The target is a DNA binding HTH domain-containing protein from Pseudomonadaceae, possibly a single domain of it: MGLSSPNIEAAPAGQSLGEQMEAFEAQCLRAALRQHGGAINAVMEALQLPRRTLNEKMQRHGLVREEFVGRE

The starting binder is a nanobody (VHH): QVQLVESGGGLVQAGGSLRLSCAASGSISGISFMGWYRQAPGKERELVAAISLRIELTYYADSVKGRFTISRDNAKNTVYLQMNSLKPEDTAVYYCAAVDLEHDKIYWGQGTQVTVSS

A model of the two together, with the target as the first chain:
């Protein structure tokens, strides 16, 4: 995990508690998508989330499966 | 339905170490990740460290990177925060939190005081 991306490494000063939780949620989703190359069924199993819930969370956080596919 | 019990707080000299524990009980199978927040007097509560219970992923605030380590013991349903090289600015109440991602639910412990004297 690495880089200086501002996505989740530190919550910005002044963020509400709910926003900090959503930022870590997004990082969990992003990490699982990255680890599995965008394979939704594998991400569902890894995070133990139903498909509908995973889709809703991906959409809320602006995560697009195609960005994680290895060949793009 | 989830109870979180923190322990390990206390008074320590600057440069010292403490290890916080958070034991989870109840309906814990749905918990997706756990973390530690802290709140210093007059400041907002901030996320210090978090660990996923599903995948290999941890998070640390920039202010604690390299000094704090979060870990878990699955057999005991317990999460630990090892705090090394403590500074007076680490003084705060530390809260354990557990999150159920499927149901968007957050559970909080009652907090444990950490005081770092210079």
């Amino acid at each position: 995990m690495g880089l200086s991306s501002p996505n989740i490494e530190a919550a910005p000063a002044g963020q509400s508690l709910g926003e900090q939780m959503e930022a870590f949620e997004a990082q969990c989703l992003r990490a699982a998508l990255r680890q599995h190359g965008g394979a939704i069924n594998a991400v569902m199993e890894a995070l133990q989330l139903p498909r509908r819930t995973l889709n809703e969370k991906m959409q809320r956080h602006g995560l697009v499966r195609e960005e994680f596919v290895g060949r793009e | 339905q989830v109870q979180l019990v923190e322990s390990g707080g206390g008074l320590v000299q600057a440069g010292g170490s403490l290890r916080l524990s958070c034991a989870a009980s109840g309906s814990i199978s749905g918990i997706s990740f756990m973390g530690w927040y802290r709140q210093a007097p007059g400041k907002e509560r901030e996320l210090v460290a978090a660990i996923s219970l599903r995948i290999e992923l941890t998070y640390y605030a920039d202010s604690v990177k390299g000094r704090f380590t979060i870990s878990r013991d699955n057999a005991k349903n317990t999460v630990y925060l090892q705090m090394n090289s403590l500074k007076p600015e680490d003084t705060a109440v530390y809260y354990c939190a557990a999150v159920d991602l499927e149901h968007d639910k957050i559970y909080w412990g009652q907090g444990t005081q950490v005081t770092v004297s210079s």

The site is largely helical, with target L17, M21, F24, E25 and C28 along one helix, and target L47, Q48, P50 and K57 nearby. Numbering is sequential along each chain and follows no antibody scheme. Each step changes the reference, the best binder so far. All structures and outcomes are model predictions, and experiments might show otherwise.

## Step 1: F33L/S52V/L101R

In CDR1, F33 rests on target F24 and C28, while S52 in CDR2 has no stable contact. In CDR3, L101 lies against target E25 and forms a backbone hydrogen bond to target K57. Changing all three reduces predicted binding. The variant cannot be placed reliably, so no contacts explain the loss.

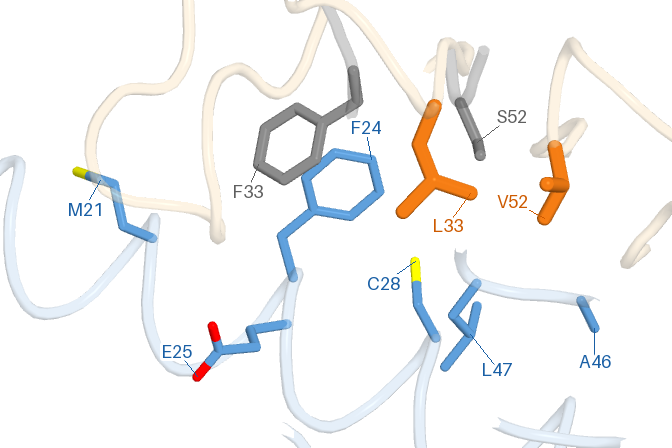
F33L/S52V near target M21, F24, E25 and C28, with old side chains gray, new ones orange and target residues blue. In every panel, a dashed line is a polar contact in that particular model; a bond that most other predictions lack is treated as absent in the text.

## Step 2: L57V

Binder L57, in CDR2, touches target C28 and A31. With valine, predicted binding is essentially unchanged, and the reference stays. The binder shifts, bringing V57 onto target F24 and Q27 and taking F33 off target C28, which may be an even trade.

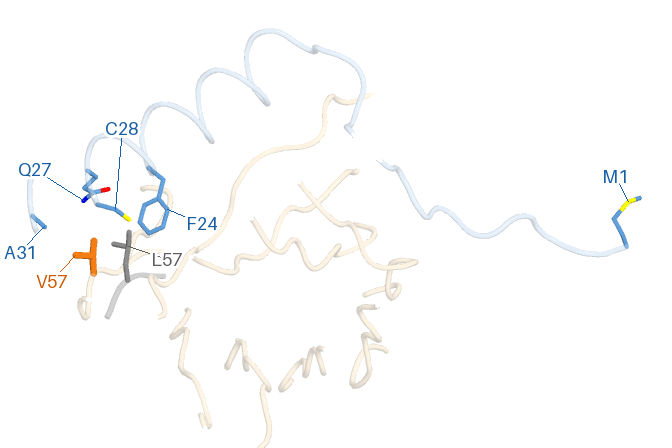
L57V with target F24, Q27, C28 and A31.

## Step 3: L101K

Lysine replaces the leucine that contacts target E25 and K57. The variant is less likely to bind, by the model, and has no dependable pose. Although a positive charge could pair with target E25, it may be repelled by target K57 or lose leucine's nonpolar fit.

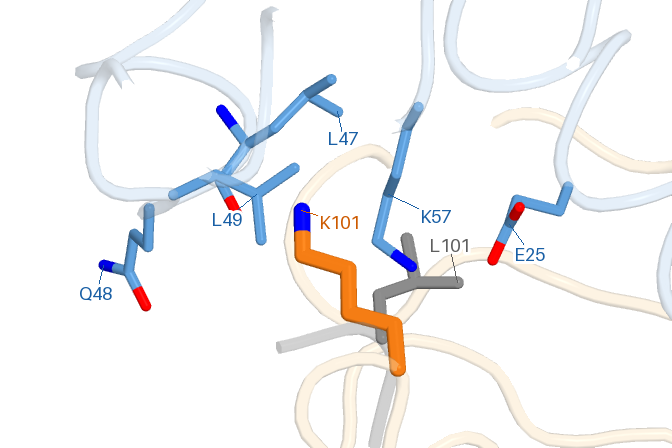
L101K laid onto the reference pose, near target E25, L49 and K57.

## Step 4: I51L/D104N

I51 in CDR2 makes no lasting contact, while D104 in CDR3 forms a salt bridge with target K57 near the like-charged target E25. The variant comes out about level in the prediction and is not kept. L51 grazes target F24, and N104 hydrogen-bonds to target K57. Relief of repulsion may offset the lost salt bridge.

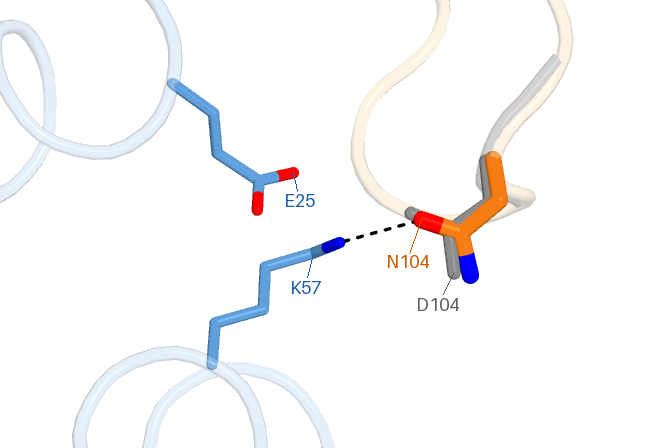
D104N with target E25 and K57, the old binder laid onto the new pose.

## Step 5: F33L/E102T/I106F

Binder F33 contacts target F24 and C28, and in CDR3, E102 meets target P50 and I106 meets target M21. Predicted affinity increases, and this variant becomes the reference.

In a shifted pose, L33 sits against target M21, F24 and E25, T102 stays on target P50, and F106 covers target L17, G18 and M21. Framework Y37 gains a hydrogen bond to the backbone of target L17, while R45 loses its bond to target Q20. A better nonpolar fit around target M21 is plausible, but no single change can be credited.

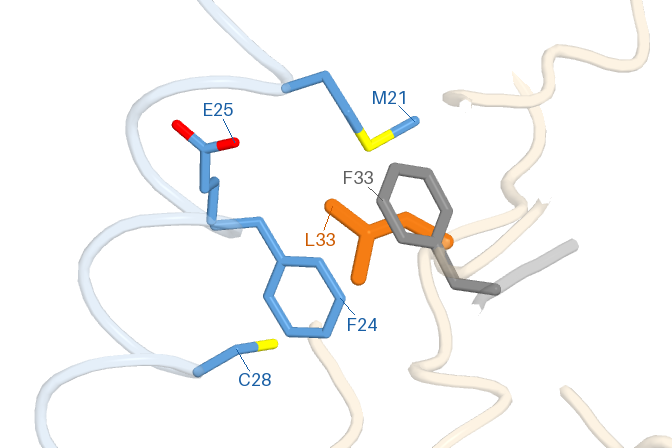
F33L with target M21, F24, E25 and C28.

## Step 6: L57V/F106Y

Binder L57 now lies on target F24, Q27 and C28, and F106 on target L17, G18 and M21. The pair is predicted to impair binding severely. The pose moves, leaving V57 with only glancing contacts and Y106 on target M21 alone, and binder Y37 loses its hydrogen bond. The added hydroxyl may suit this nonpolar patch poorly, though its effect is not isolated.

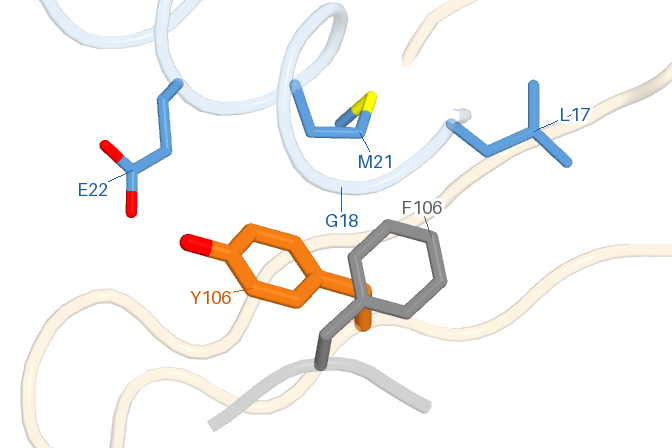
F106Y with target L17, G18, M21 and E22.

## Step 7: R54K

R54 in CDR2 leans on target L47 and Q48 and hydrogen-bonds to the latter. Lysine comes out behind in the prediction. It keeps the packing but not the hydrogen bond, suggesting that this reference needs a polar anchor here.

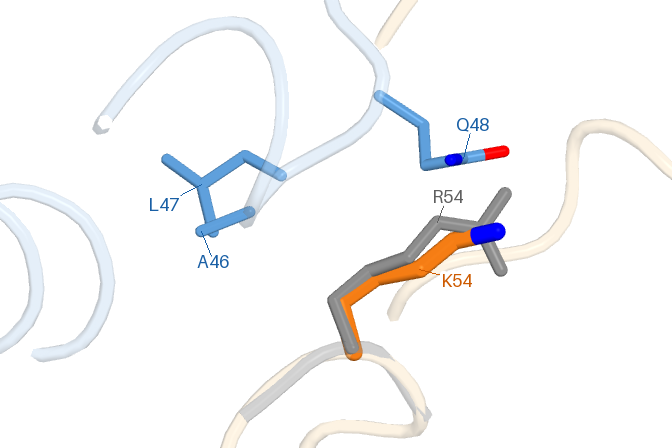
R54K with target A46, L47 and Q48.

## Step 8: S32N

S32 in CDR1 has no consistent partner on the target. Asparagine improves predicted binding and is carried forward. N32 hydrogen-bonds to the backbone of target L47, while binder R54 loses its bond to target Q48. The longer amide side chain probably reaches an anchor that serine cannot.

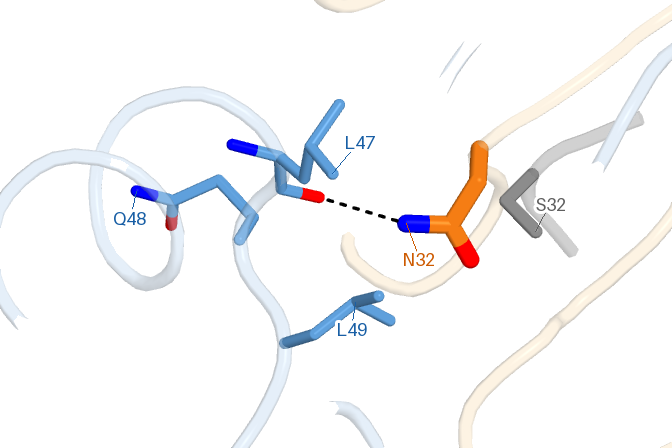
S32N with target L47, Q48 and L49.

## Step 9: S52L/T58I/L101T

In CDR2, S52 brushes target F24 and C28, and T58 brushes target F24. Binder L101 contacts target E25, L49 and K57. Predicted affinity decreases sharply, and no reliable pose emerges. Crowding near target F24 and loss of the leucine's packing are both possible, but no contacts are available to distinguish them.

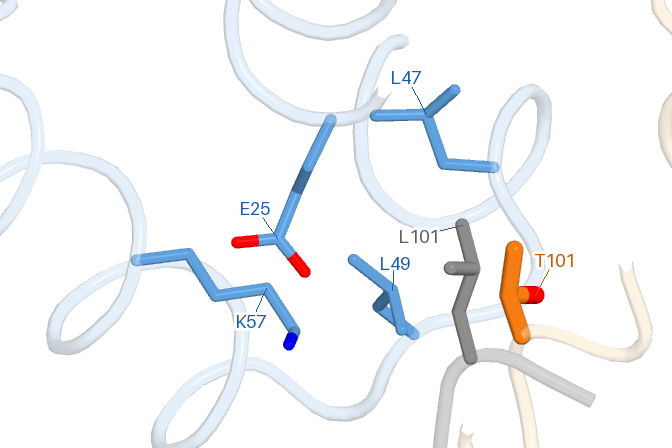
L101T with target E25, L47, L49 and K57.

## Step 10: M34V/E56P

Neither M34 in CDR1 nor E56 in CDR2 steadily touches the target. The variant comes out ahead in the prediction and becomes the reference. The new residues also lack stable contacts, but binder S52 now settles against target F24. The effect may be indirect, through loop shape or proline's rigidity, and cannot be assigned to either change.

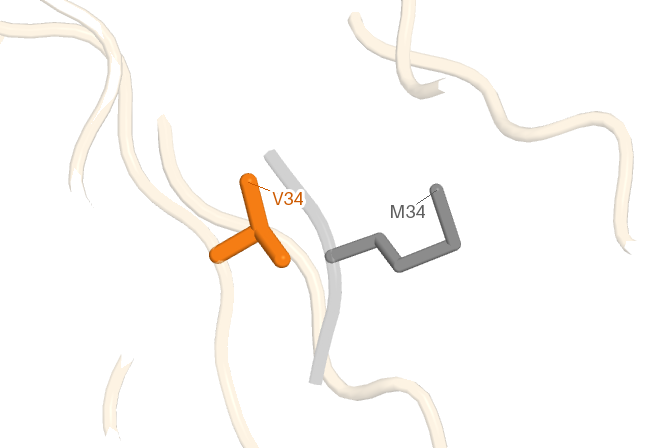
M34V, with no target residue close enough to be drawn.

## Step 11: R54K/L57V

Binder R54 contacts target L47 and Q48, and L57 contacts target F24, Q27 and C28. Predicted binding is about the same, so the reference stands. Both new residues keep those partners. Binder I55 gains target A46 and T58 forms a backbone hydrogen bond with target Q27, perhaps balancing the loss of S52 from target F24.

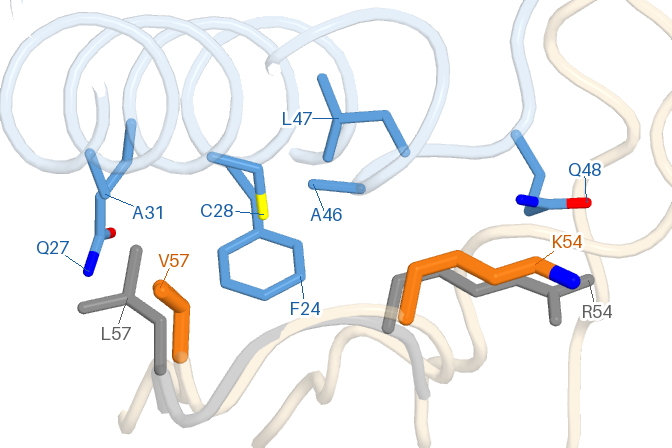
R54K/L57V with target F24, Q27, C28, L47 and Q48.

## Step 12: R54K

In this reference, R54 touches target L47 and Q48 without a hydrogen bond. Lysine leaves predicted affinity roughly unchanged and is not adopted. K54 retains both contacts and hydrogen-bonds to target Q48. The contrast with step 7 suggests that this bond matters less once binder N32 anchors the same segment.

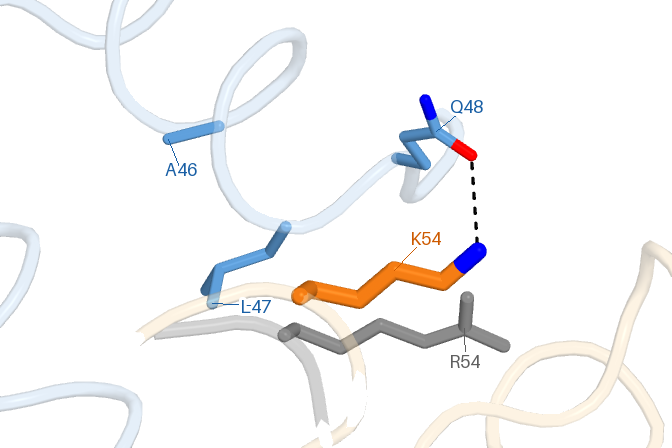
R54K beside target A46, L47 and Q48.

## Step 13: R54K/L57F

Lysine again replaces R54 beside target L47 and Q48, and phenylalanine replaces L57 on target F24, Q27 and C28. By the model, this variant is far less likely to bind. F57 adds target A31, but framework L47 loses target M21 and binder S52 loses target F24. Since R54K alone is neutral here, the bulky ring is the likely cause, perhaps by disturbing neighbouring packing.

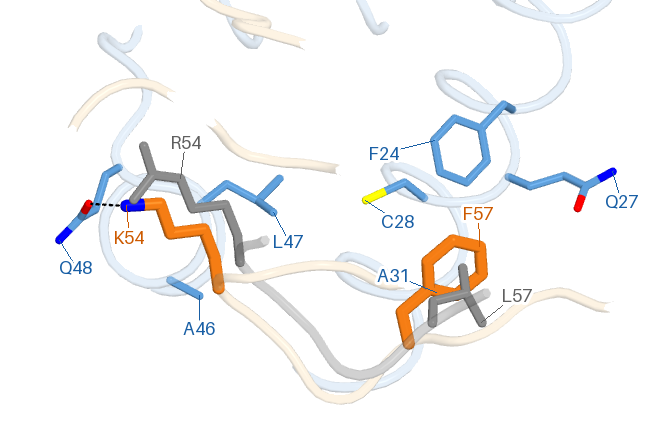
R54K/L57F with target F24, Q27, C28, A31, L47 and Q48.

## Step 14: I51A/Y59P/L101F

In CDR2, I51 skims target F24 and Y59 rests on it, while L101 in CDR3 holds target E25 and K57. Predicted binding is greatly reduced. A51 still skims target F24, and P59 touches it along with target P6, N7 and I8. F101 contacts target E25, L49 and K57 but lacks the backbone hydrogen bond, and binder D104 now lies near target E25. The lost bond, charge repulsion or a backbone distorted by proline could each contribute.

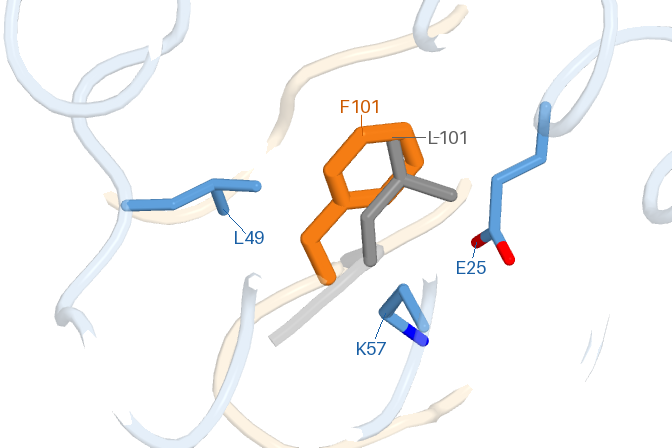
L101F with target E25, L49 and K57, the old binder laid onto the new pose.

## Step 15: L57D/Y59V/L101G

Binder L57 and Y59 share target F24, with L57 also on target Q27 and C28, and L101 meets target E25 and K57. The variant falls far behind in the prediction, with no trustworthy pose to explain why. Removing these side chains and placing a charge beside target F24 would plausibly weaken nonpolar packing.

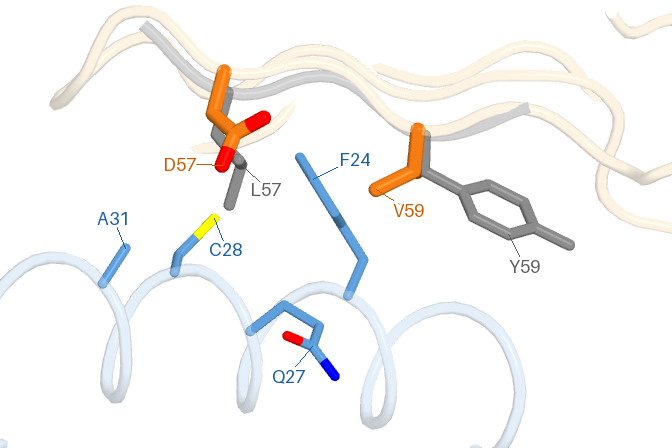
L57D/Y59V laid onto the reference pose, near target F24, Q27, C28 and A31.

## Step 16: R54K/L57V/K105T

Binder R54 sits on target L47 and Q48, L57 sits on target F24, Q27 and C28, and K105 in CDR3 has no regular contact. Predicted affinity hardly moves, and the reference is retained. K54 and V57 preserve their positions' contacts, and T105 finds no partner, which probably explains why it is tolerated.

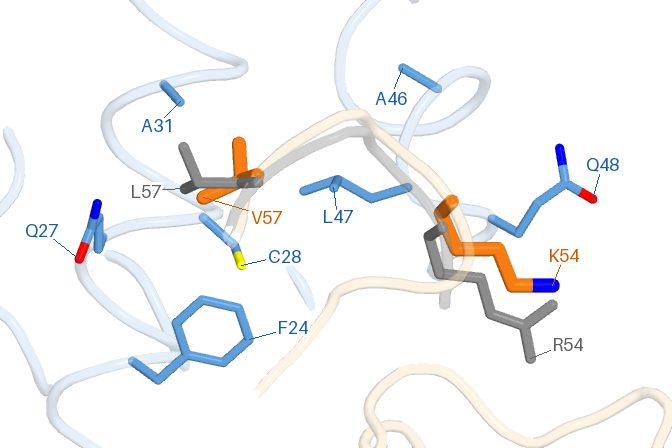
R54K/L57V near target F24, Q27, C28, L47 and Q48.

## Step 17: L57V

Valine alone replaces the leucine on target F24, Q27 and C28. Predicted binding is effectively unchanged, and the reference keeps leucine. V57 reaches the same residues, with the same gains and loss elsewhere as in step 11, so either aliphatic side chain appears adequate.

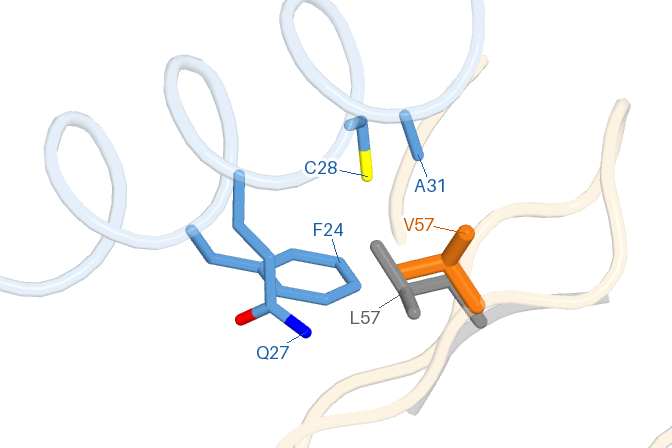
L57V beside target F24, Q27, C28 and A31.

## Final design and target preferences

The best design overall is the step 10 variant: QVQLVESGGGLVQAGGSLRLSCAASGSISGINLVGWYRQAPGKERELVAAISLRIPLTYYADSVKGRFTISRDNAKNTVYLQMNSLKPEDTAVYYCAAVDLTHDKFYWGQGTQVTVSS

It carries S32N/F33L/M34V/E56P/E102T/I106F, comes out far ahead of the start in the prediction, and has a confidently modelled interface.

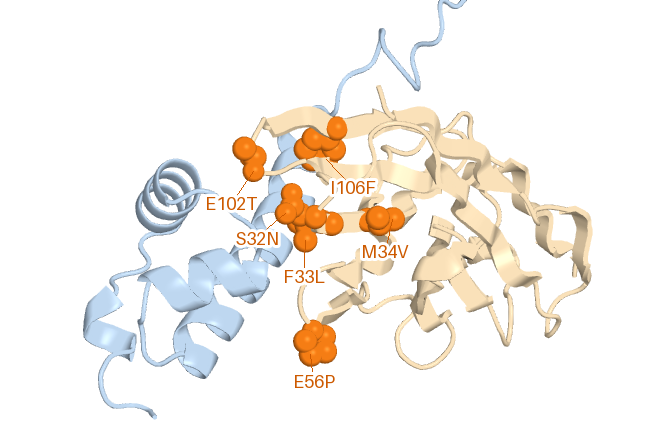
The final complex, with the target pale blue, the binder pale orange and side chains that differ from the start as orange spheres.

The predictions favor a nonpolar surface over target L17, M21, F24 and C28. Binder L33, A50, I55, L57, Y59, V99 and F106 supply it, together with framework Y37, L47 and W108. Polar anchors border this surface, with binder N32 bonding to the backbone of target L47, and binder D104 and the L101 backbone engaging target K57. Among the retained changes, only S32N is supported on its own, while F33L/E102T/I106F and M34V/E56P are favored as sets.

On the binder, the model prefers leucine or valine at 57 and leucine at 101, where every variant with a replacement falls behind, although only lysine is tested alone. Position 54 accepts arginine or lysine in the final background, and 104 appears to tolerate asparagine. The predictions argue against phenylalanine at 57 and lysine at 101. With less certainty, because the changes come in combinations, they also disfavor aspartate at 57, tyrosine at 106, larger nonpolar residues at 52 and loss of the aromatic ring at 59.